The target is a bacterial DUF1330 domain-containing protein.

Target sequence: MPAYWVARSKINDPVEYKKYTDQVPGIIAKFGGKVLARGGRFEIMEGPDKFQRFVVIEFPTFEQGVACFRSPEYDAAAKFRRQNGVGEVETIMVDAGDATK

Starting nanobody (VHH), numbered sequentially along the chain: EVQLVESGGGVVQPGGSLRLSCAASGFTVSDKEMYWYRQAAGIERELIAAIAPDGKISYVDSVKGRFTISRDNSENTMYLQMNSLRAEDTGLYYCAREPGAGDEYDDYGLDIWGQGTLVTVSS

The two are predicted to dock like this:
Amino acid sequence: MPAYWVARSKINDPVEYKKYTDQVPGIIAKFGGKVLARGGRFEIMEGPDKFQRFVVIEFPTFEQGVACFRSPEYDAAAKFRRQNGVGEVETIMVDAGDATK
Amino acid sequence: EVQLVESGGGVVQPGGSLRLSCAASGFTVSDKEMYWYRQAAGIERELIAAIAPDGKISYVDSVKGRFTISRDNSENTMYLQMNSLRAEDTGLYYCAREPGAGDEYDDYGLDIWGQGTLVTVSS
């Protein structure tokens, strides 16, 4: 079953944030990820009006998505967005399917 | 069709000023991360300034305090005000935007560039 990396972010320092985003495509591809949505049109239907960038990435499995996020390569890249208030980011990994029955 | 068109380049003396324009069509400039790059002869393009959709701005150290990025959403245009120009600022100046999902992108992580506008700083 595929899984979905779902993220929302506010970019406070776009020059520094780009140092992170430049590395991400190569890392995502290494773990079999495919970008479904990134930086396109969005509308906040309810909730905080703070975030201005939304990303959805599909992975072949939940475990591959989590391994990507926890990889040393991703951790090194993410330091550029985590330091000094460069970005405010919320990321989840969501397994496919309907578990509510 | 998505397009970016730069203008405002020219020849100036050291210490002079120029204002570059980046007119966008086919998308709304405030919906995307937008960037200014420059390229000196024989060198790869260098990121110099960026503006986020919510208006947050940052610069590389070499231009901080001398260059100002801005945009006018009513004209769908991004600007670069360049003051205190130096010989090392000579180069071809490009504007660019971040790609959307499914868009092809280049080695700089960007999909659409303008044609460039030449800035020459010489005594």

All structures and binding outcomes here are computed predictions, not measurements.

What does Y35F+A50V do to the starting nanobody, the first template? Its Y35, in CDR1, lies against target K18, and its A50, in CDR2, against target P14 and V15.

Prediction: Computed binding goes down, and no reliable pose emerges. The missing hydroxyl or crowding by the branched valine could be responsible, but this variant cannot separate them.

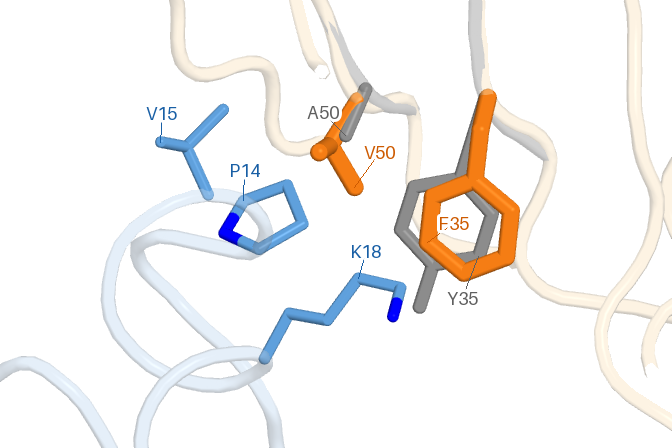
Y35F+A50V laid onto the template's pose, with old side chains in gray, new ones in orange and target P14, V15 and K18 in blue. Each close-up shows one of several predicted models, with close polar atoms joined by dashes; only those that persist from model to model count as bonds in the text.

Binder D54, in CDR2, forms a salt bridge with target K10 and touches target Q52. How does D54W compare with the template?

Prediction: Computed binding is about the same, so the template stays. W54 rests on target I11 and Q52. The salt bridge is gone, but binder K56 also no longer sits near the like charge of target K10, so gains and losses may cancel.

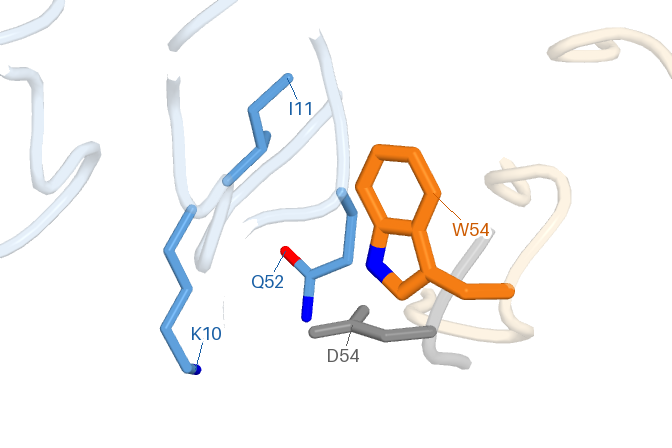
D54W beside target K10, I11 and Q52.

What follows from E33V+S58Y? Binder E33, in CDR1, touches target I11. Binder S58, in CDR2, nestles against target D13, P14 and V15, hydrogen bonding to D13 and the backbone of V15.

Prediction: The variant is a poorer predicted binder and cannot be placed with confidence. Tyrosine probably cannot reproduce serine's close hydrogen bonds, though losing the glutamate may also matter.

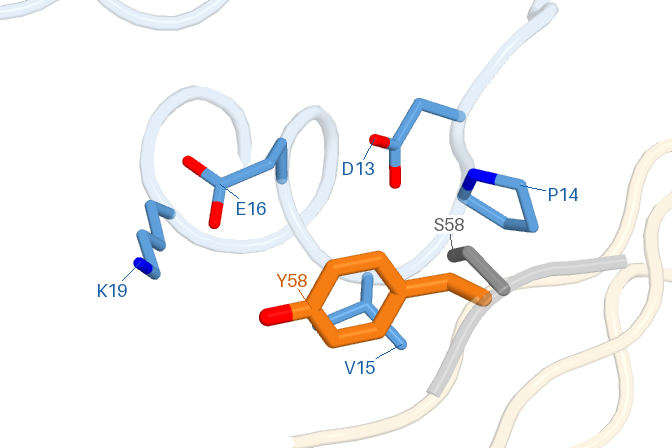
S58Y on the template's pose, with target D13, P14, V15, E16 and K19.

In CDR2, binder D54 pairs with target K10, while binder K56 touches target N12 and lies near that same positive K10. What is the effect of D54G+K56A?

Prediction: Computed binding goes up sharply, and this variant becomes the template. G54 only grazes target Q52, A56 keeps the N12 contact, and binder A101 gains target V35 while losing a backbone hydrogen bond to target R38. Removing charge repulsion may help, as may a glycine that lets the loop turn more easily. Neither substitution can be credited alone.

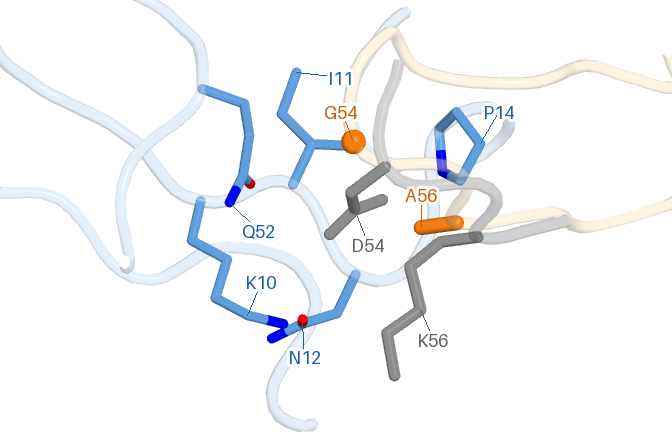
D54G+K56A near target K10, I11, N12, P14 and Q52.

The methyl group of binder A50 meets target P14 and V15. How does A50F fare?

Prediction: It is a far poorer predicted binder, with no dependable pose. The binder seems to approach this target helix too closely to admit a ring, even a hydrophobic one.

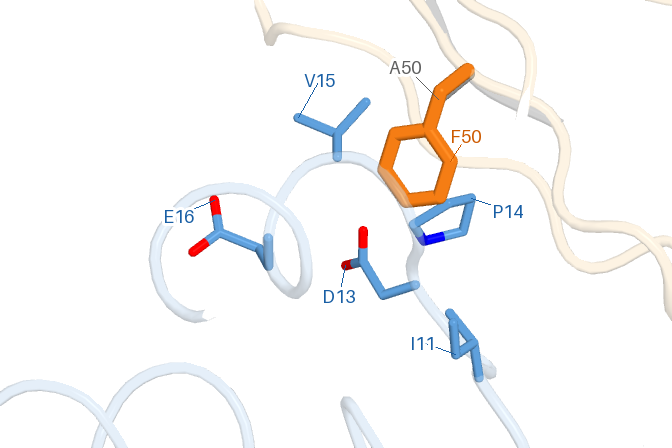
A50F overlaid on the template's pose, near target I11, P14 and V15.

Binder A52, also in CDR2, rests on target I11. What happens with A52P?

Prediction: Computed binding goes down steeply, and the binder's placement becomes uncertain. Proline restricts the backbone and removes its amide hydrogen, which may distort this part of CDR2.

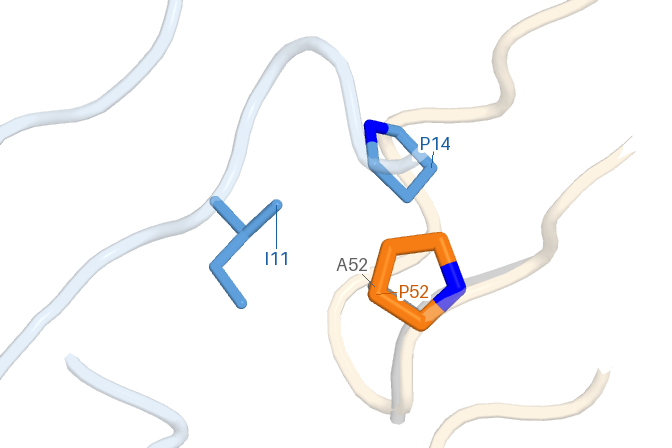
A52P on the template's pose, beside target I11 and P14.

In CDR3, binder P99 just brushes target R38, and binder G102 just brushes target V35. What does P99L+G102D do?

Prediction: Computed binding holds roughly level, and the pair is not kept. L99 lies against R38 and hydrogen bonds to it through its own backbone, while D102 finds no lasting partner. Binder D31 also gains a backbone hydrogen bond with target G40. Added contacts alone do not ensure a better prediction.

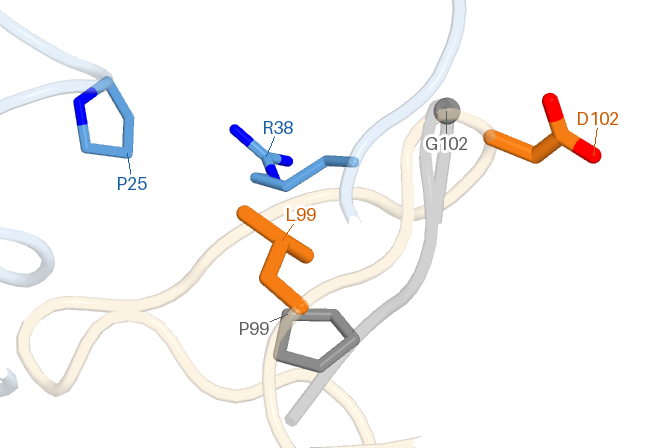
P99L+G102D with target P25 and R38.

How does S58M compare, given that the binder's serine hydrogen bonds to target D13 and the backbone of target V15?

Prediction: The variant is a much poorer predicted binder and has no convincing pose. Methionine is longer and lacks the hydroxyl. Together with the variant containing S58Y, this suggests a site suited to a short hydrogen-bonding side chain.

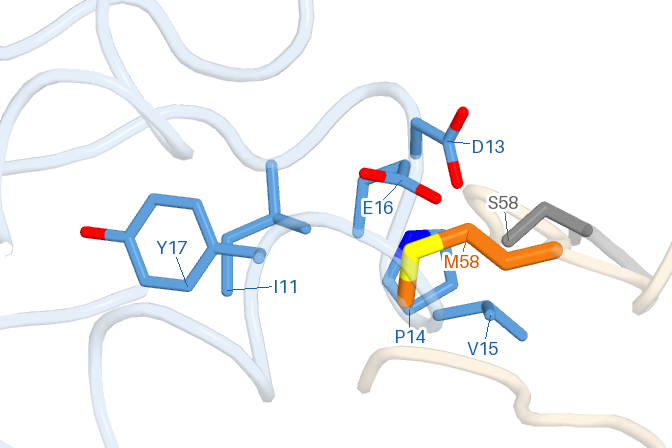
S58M laid onto the template's pose, with nearby target residues including D13, P14 and V15.

The ring of binder Y35 lies along target K18. What comes of Y35R?

Prediction: Computed binding goes far down, leaving no trustworthy pose. An aromatic ring can accommodate both the hydrocarbon stem and the charged tip of lysine, whereas arginine probably brings repulsion.

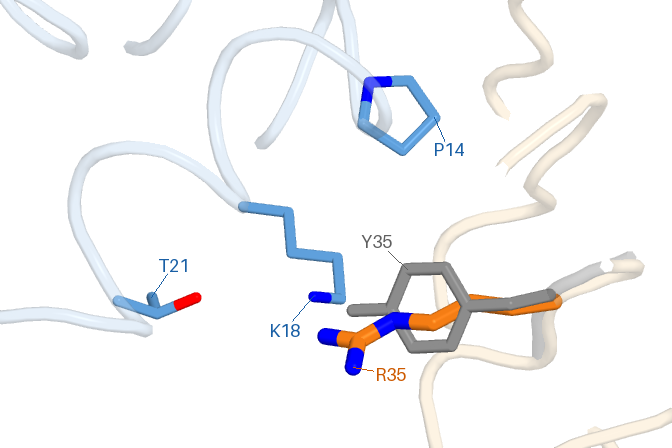
Y35R with target P14, K18 and T21.

Binder G109, in CDR3, makes only glancing contact with target D22. What is expected of G109A?

Prediction: It is a better predicted binder and becomes the template. A109 settles against target P25. In CDR1, binder D31 gains a backbone hydrogen bond with target G40, and binder K32 bonds to the backbone of target R38, while binder Y108 and L110 lose contacts with target K18. The methyl group may both fill space and steady CDR3 in a slightly shifted fit.

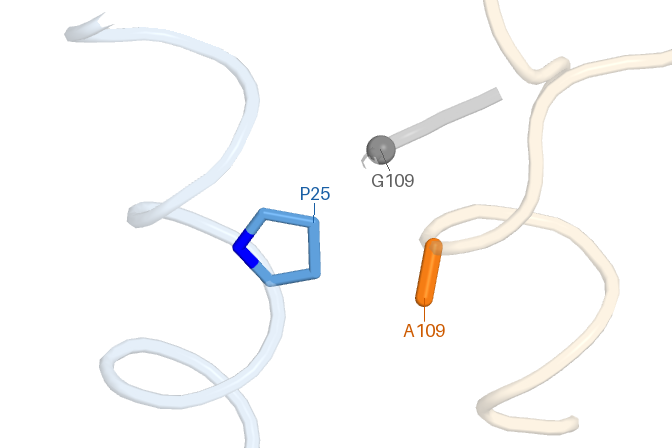
G109A beside target P25, with the previous binder laid onto the variant's pose.

Binder Y105, in CDR3, covers P25, G26 and A29 on a target helix. What does Y105P change?

Prediction: Computed binding hardly moves, and the template keeps tyrosine. P105 has no stable target contact, but binder D103 gains a salt bridge with target K34, and binder Y108 a hydrogen bond to the backbone of target G33. These may make up for the lost ring.

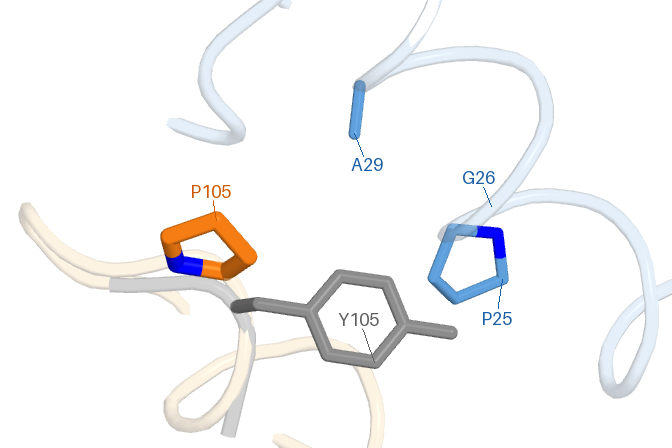
Y105P with target P25, G26 and A29.

What is the result of Y35R+D111S? Binder Y35 leans on target K18, while binder D111, in CDR3, forms a salt bridge with that lysine and sits near the like charge of target D22.

Prediction: This is a far poorer predicted binder, with an unresolved pose. Y35R already caused a large drop alone, and D111S does not rescue it. The serine's own effect cannot be read from this pair.

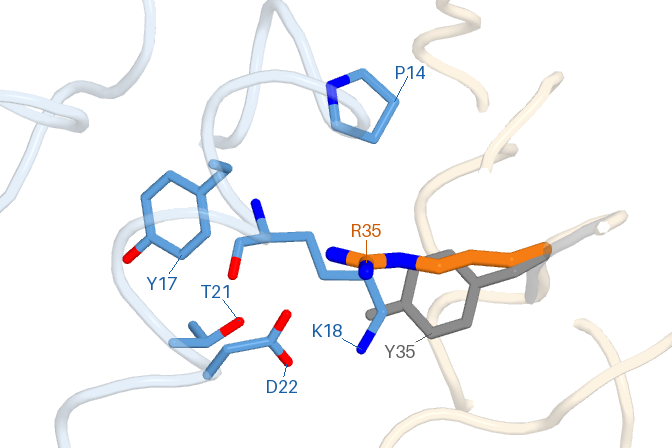
Y35R on the template's pose, near target K18, T21 and D22.

Binder P53, in CDR2, scarcely reaches target Q52. How does P53Q fare?

Prediction: Computed binding goes up, and Q53 joins the template. The glutamine hydrogen bonds to the backbone of target G40, although binder K32 loses its packing with G40 and binder A101 with target A37. A longer polar side chain plausibly helps by reaching a loop backbone that proline cannot bond to.

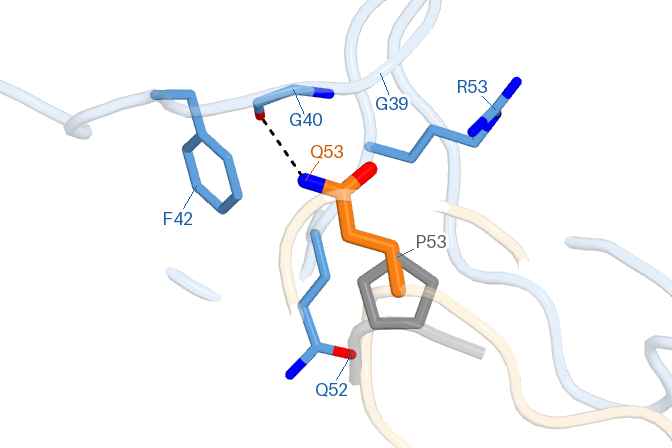
P53Q among target G39, G40, F42, Q52 and R53.

In this template, binder Y105 touches target G26 and A29. What does Y105R do?

Prediction: Computed binding is essentially unchanged, and the template stays. R105 only skims A29. Since proline was tolerated too, the ring's packing here appears dispensable.

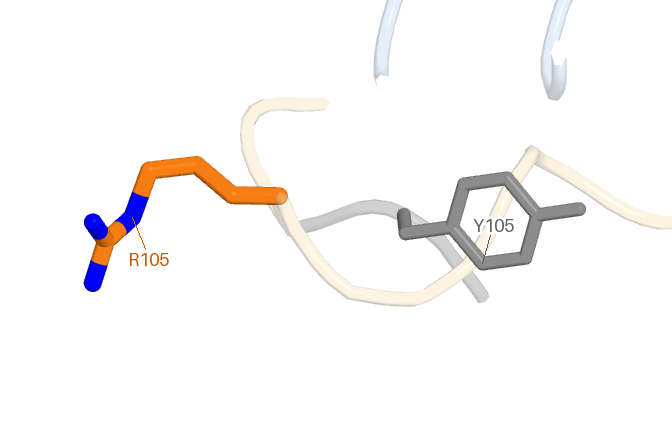
Y105R with the template laid onto the variant's pose and no target residue near enough to draw.

Binder Y35 still meets target K18, and binder G102 now shares a backbone hydrogen bond with target V35. What follows from Y35W+G102E?

Prediction: The variant is a poorer predicted binder. W35 stays on K18, but E102 has no persistent contact, and binder K32 loses its bond to the backbone of target R38. Lost backbone bonding may be the cost, or the larger ring may shift the fit. The two effects are not separated.

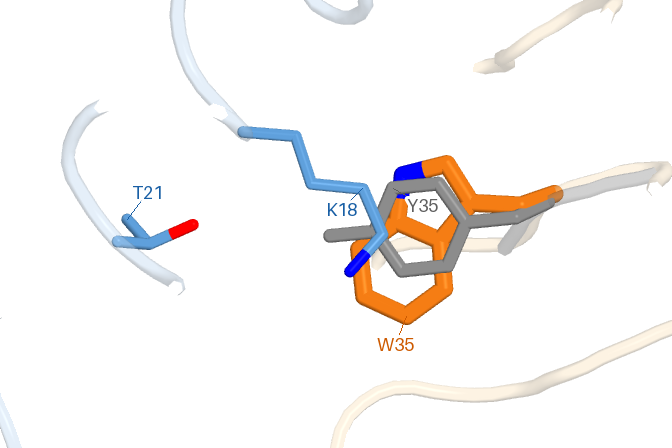
Y35W beside target K18 and T21.

What if the binder's tyrosine against target K18 becomes serine, in Y35S?

Prediction: Computed binding goes down by a wide margin. S35 hardly reaches K18, and binder D31 loses its hold on target G40 and R41. A hydroxyl alone seems insufficient, and with the arginine result this points to the value of the aromatic ring.

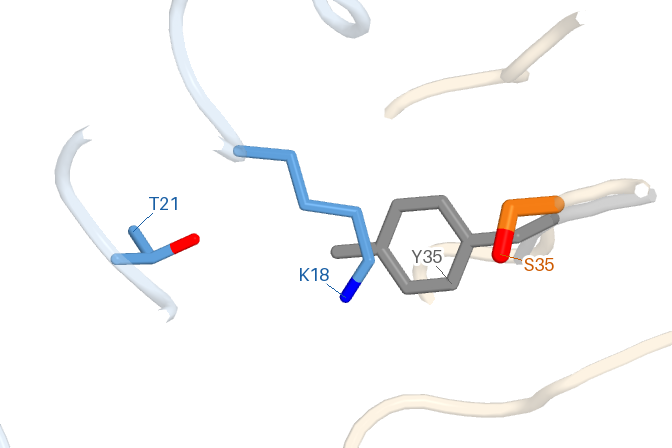
Y35S beside target K18 and T21.

How does D31T+A101R compare? Binder D31, in CDR1, bonds backbone to backbone with target G40 and touches G40 and R41. Binder A101, in CDR3, lies on V35 and L36 of a target strand.

Prediction: It is a comparable predicted binder and is not carried forward. T31 keeps the G40 contacts, though not R41, and R101 still lies on V35 and L36. The bond at binder position 31 uses only main-chain atoms, which may explain the tolerance there.

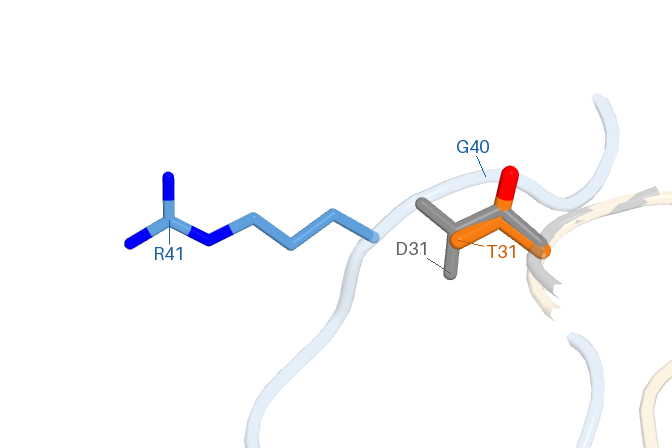
D31T with target G40 and R41.

Binder D111 pairs with target K18 while lying close to the acidic target D22. What is the effect of D111W?

Prediction: Computed binding goes down. W111 rests against K18, and binder framework residue Y37 gains a hydrogen bond to it, but the salt bridge is lost. That charge pair is apparently worth more than the new contacts and any relief from repulsion by D22.

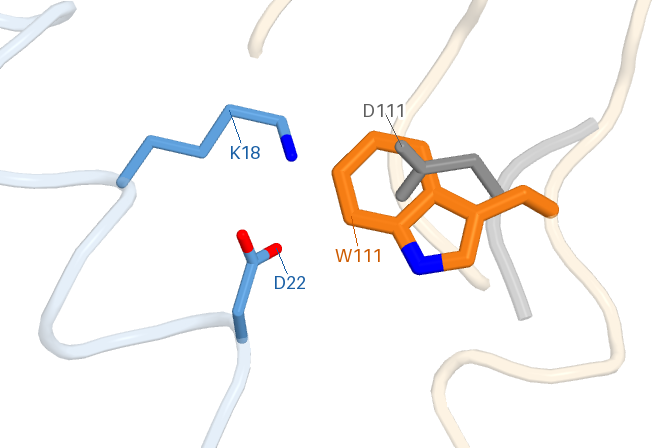
D111W with target K18 and D22.

Binder A56, in CDR2, sits against target N12. What does A56H bring?

Prediction: It is a poorer predicted binder. H56 touches target I11 as well as N12, and nothing is evidently lost, so the contacts do not explain the drop. A small side chain may simply fit this loop more comfortably.

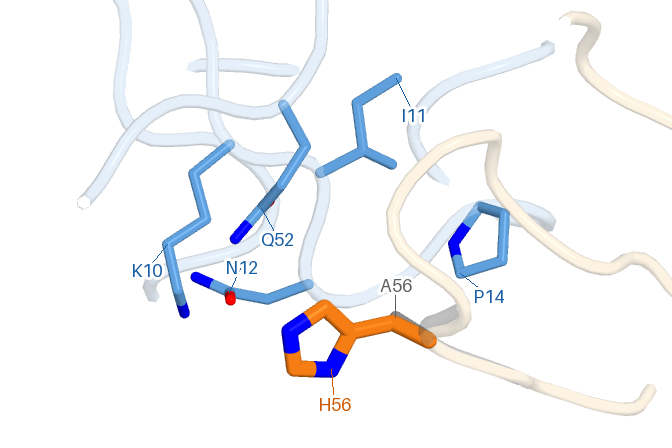
A56H near target K10, I11, N12, P14 and Q52.

The best predicted binder of the series carries D54G+K56A, G109A and P53Q. Its computed binding is far above that of the start, and its interface is modelled with confidence.

Final sequence: EVQLVESGGGVVQPGGSLRLSCAASGFTVSDKEMYWYRQAAGIERELIAAIAQGGAISYVDSVKGRFTISRDNSENTMYLQMNSLRAEDTGLYYCAREPGAGDEYDDYALDIWGQGTLVTVSS

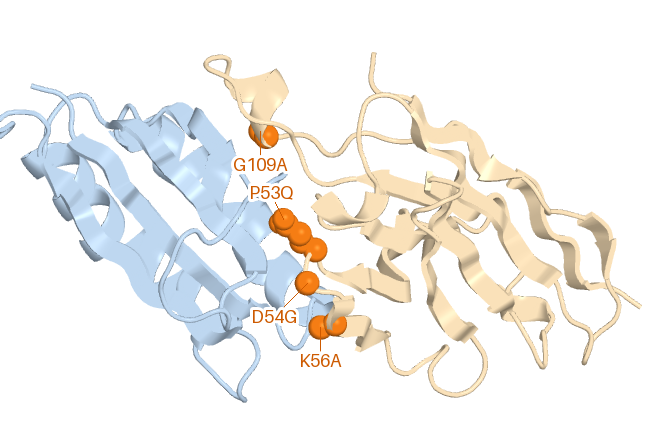
The whole final complex, with the target in pale blue, the binder in pale orange and side chains that differ from the start as orange spheres.

The predictions favor a binder that fits closely around target D13, P14, V15 and K18. For K18, they favor an aromatic residue at binder position 35, with tyrosine the best supported, and an acidic partner at 111. Around target I11 to V15, they favor alanines at binder positions 50 and 52 and a hydrogen-bonding serine at 58.

They also favor the small pair G54 and A56 in the binder's CDR2, a glutamine at 53 that reaches the backbone of target G40, and alanine over glycine at binder position 109. Along target V35 to G40, much of the modelled recognition runs through backbone hydrogen bonds, so loop shape may matter more there than side-chain identity. Binder positions 31, 99, 101 and 105 tolerate the substitutions tried.

In the binder, the predictions argue against bulk at 50, 56 or 58, proline at 52, a positive or very short side chain at 35, and trading the salt bridge at 111 for hydrophobic contact.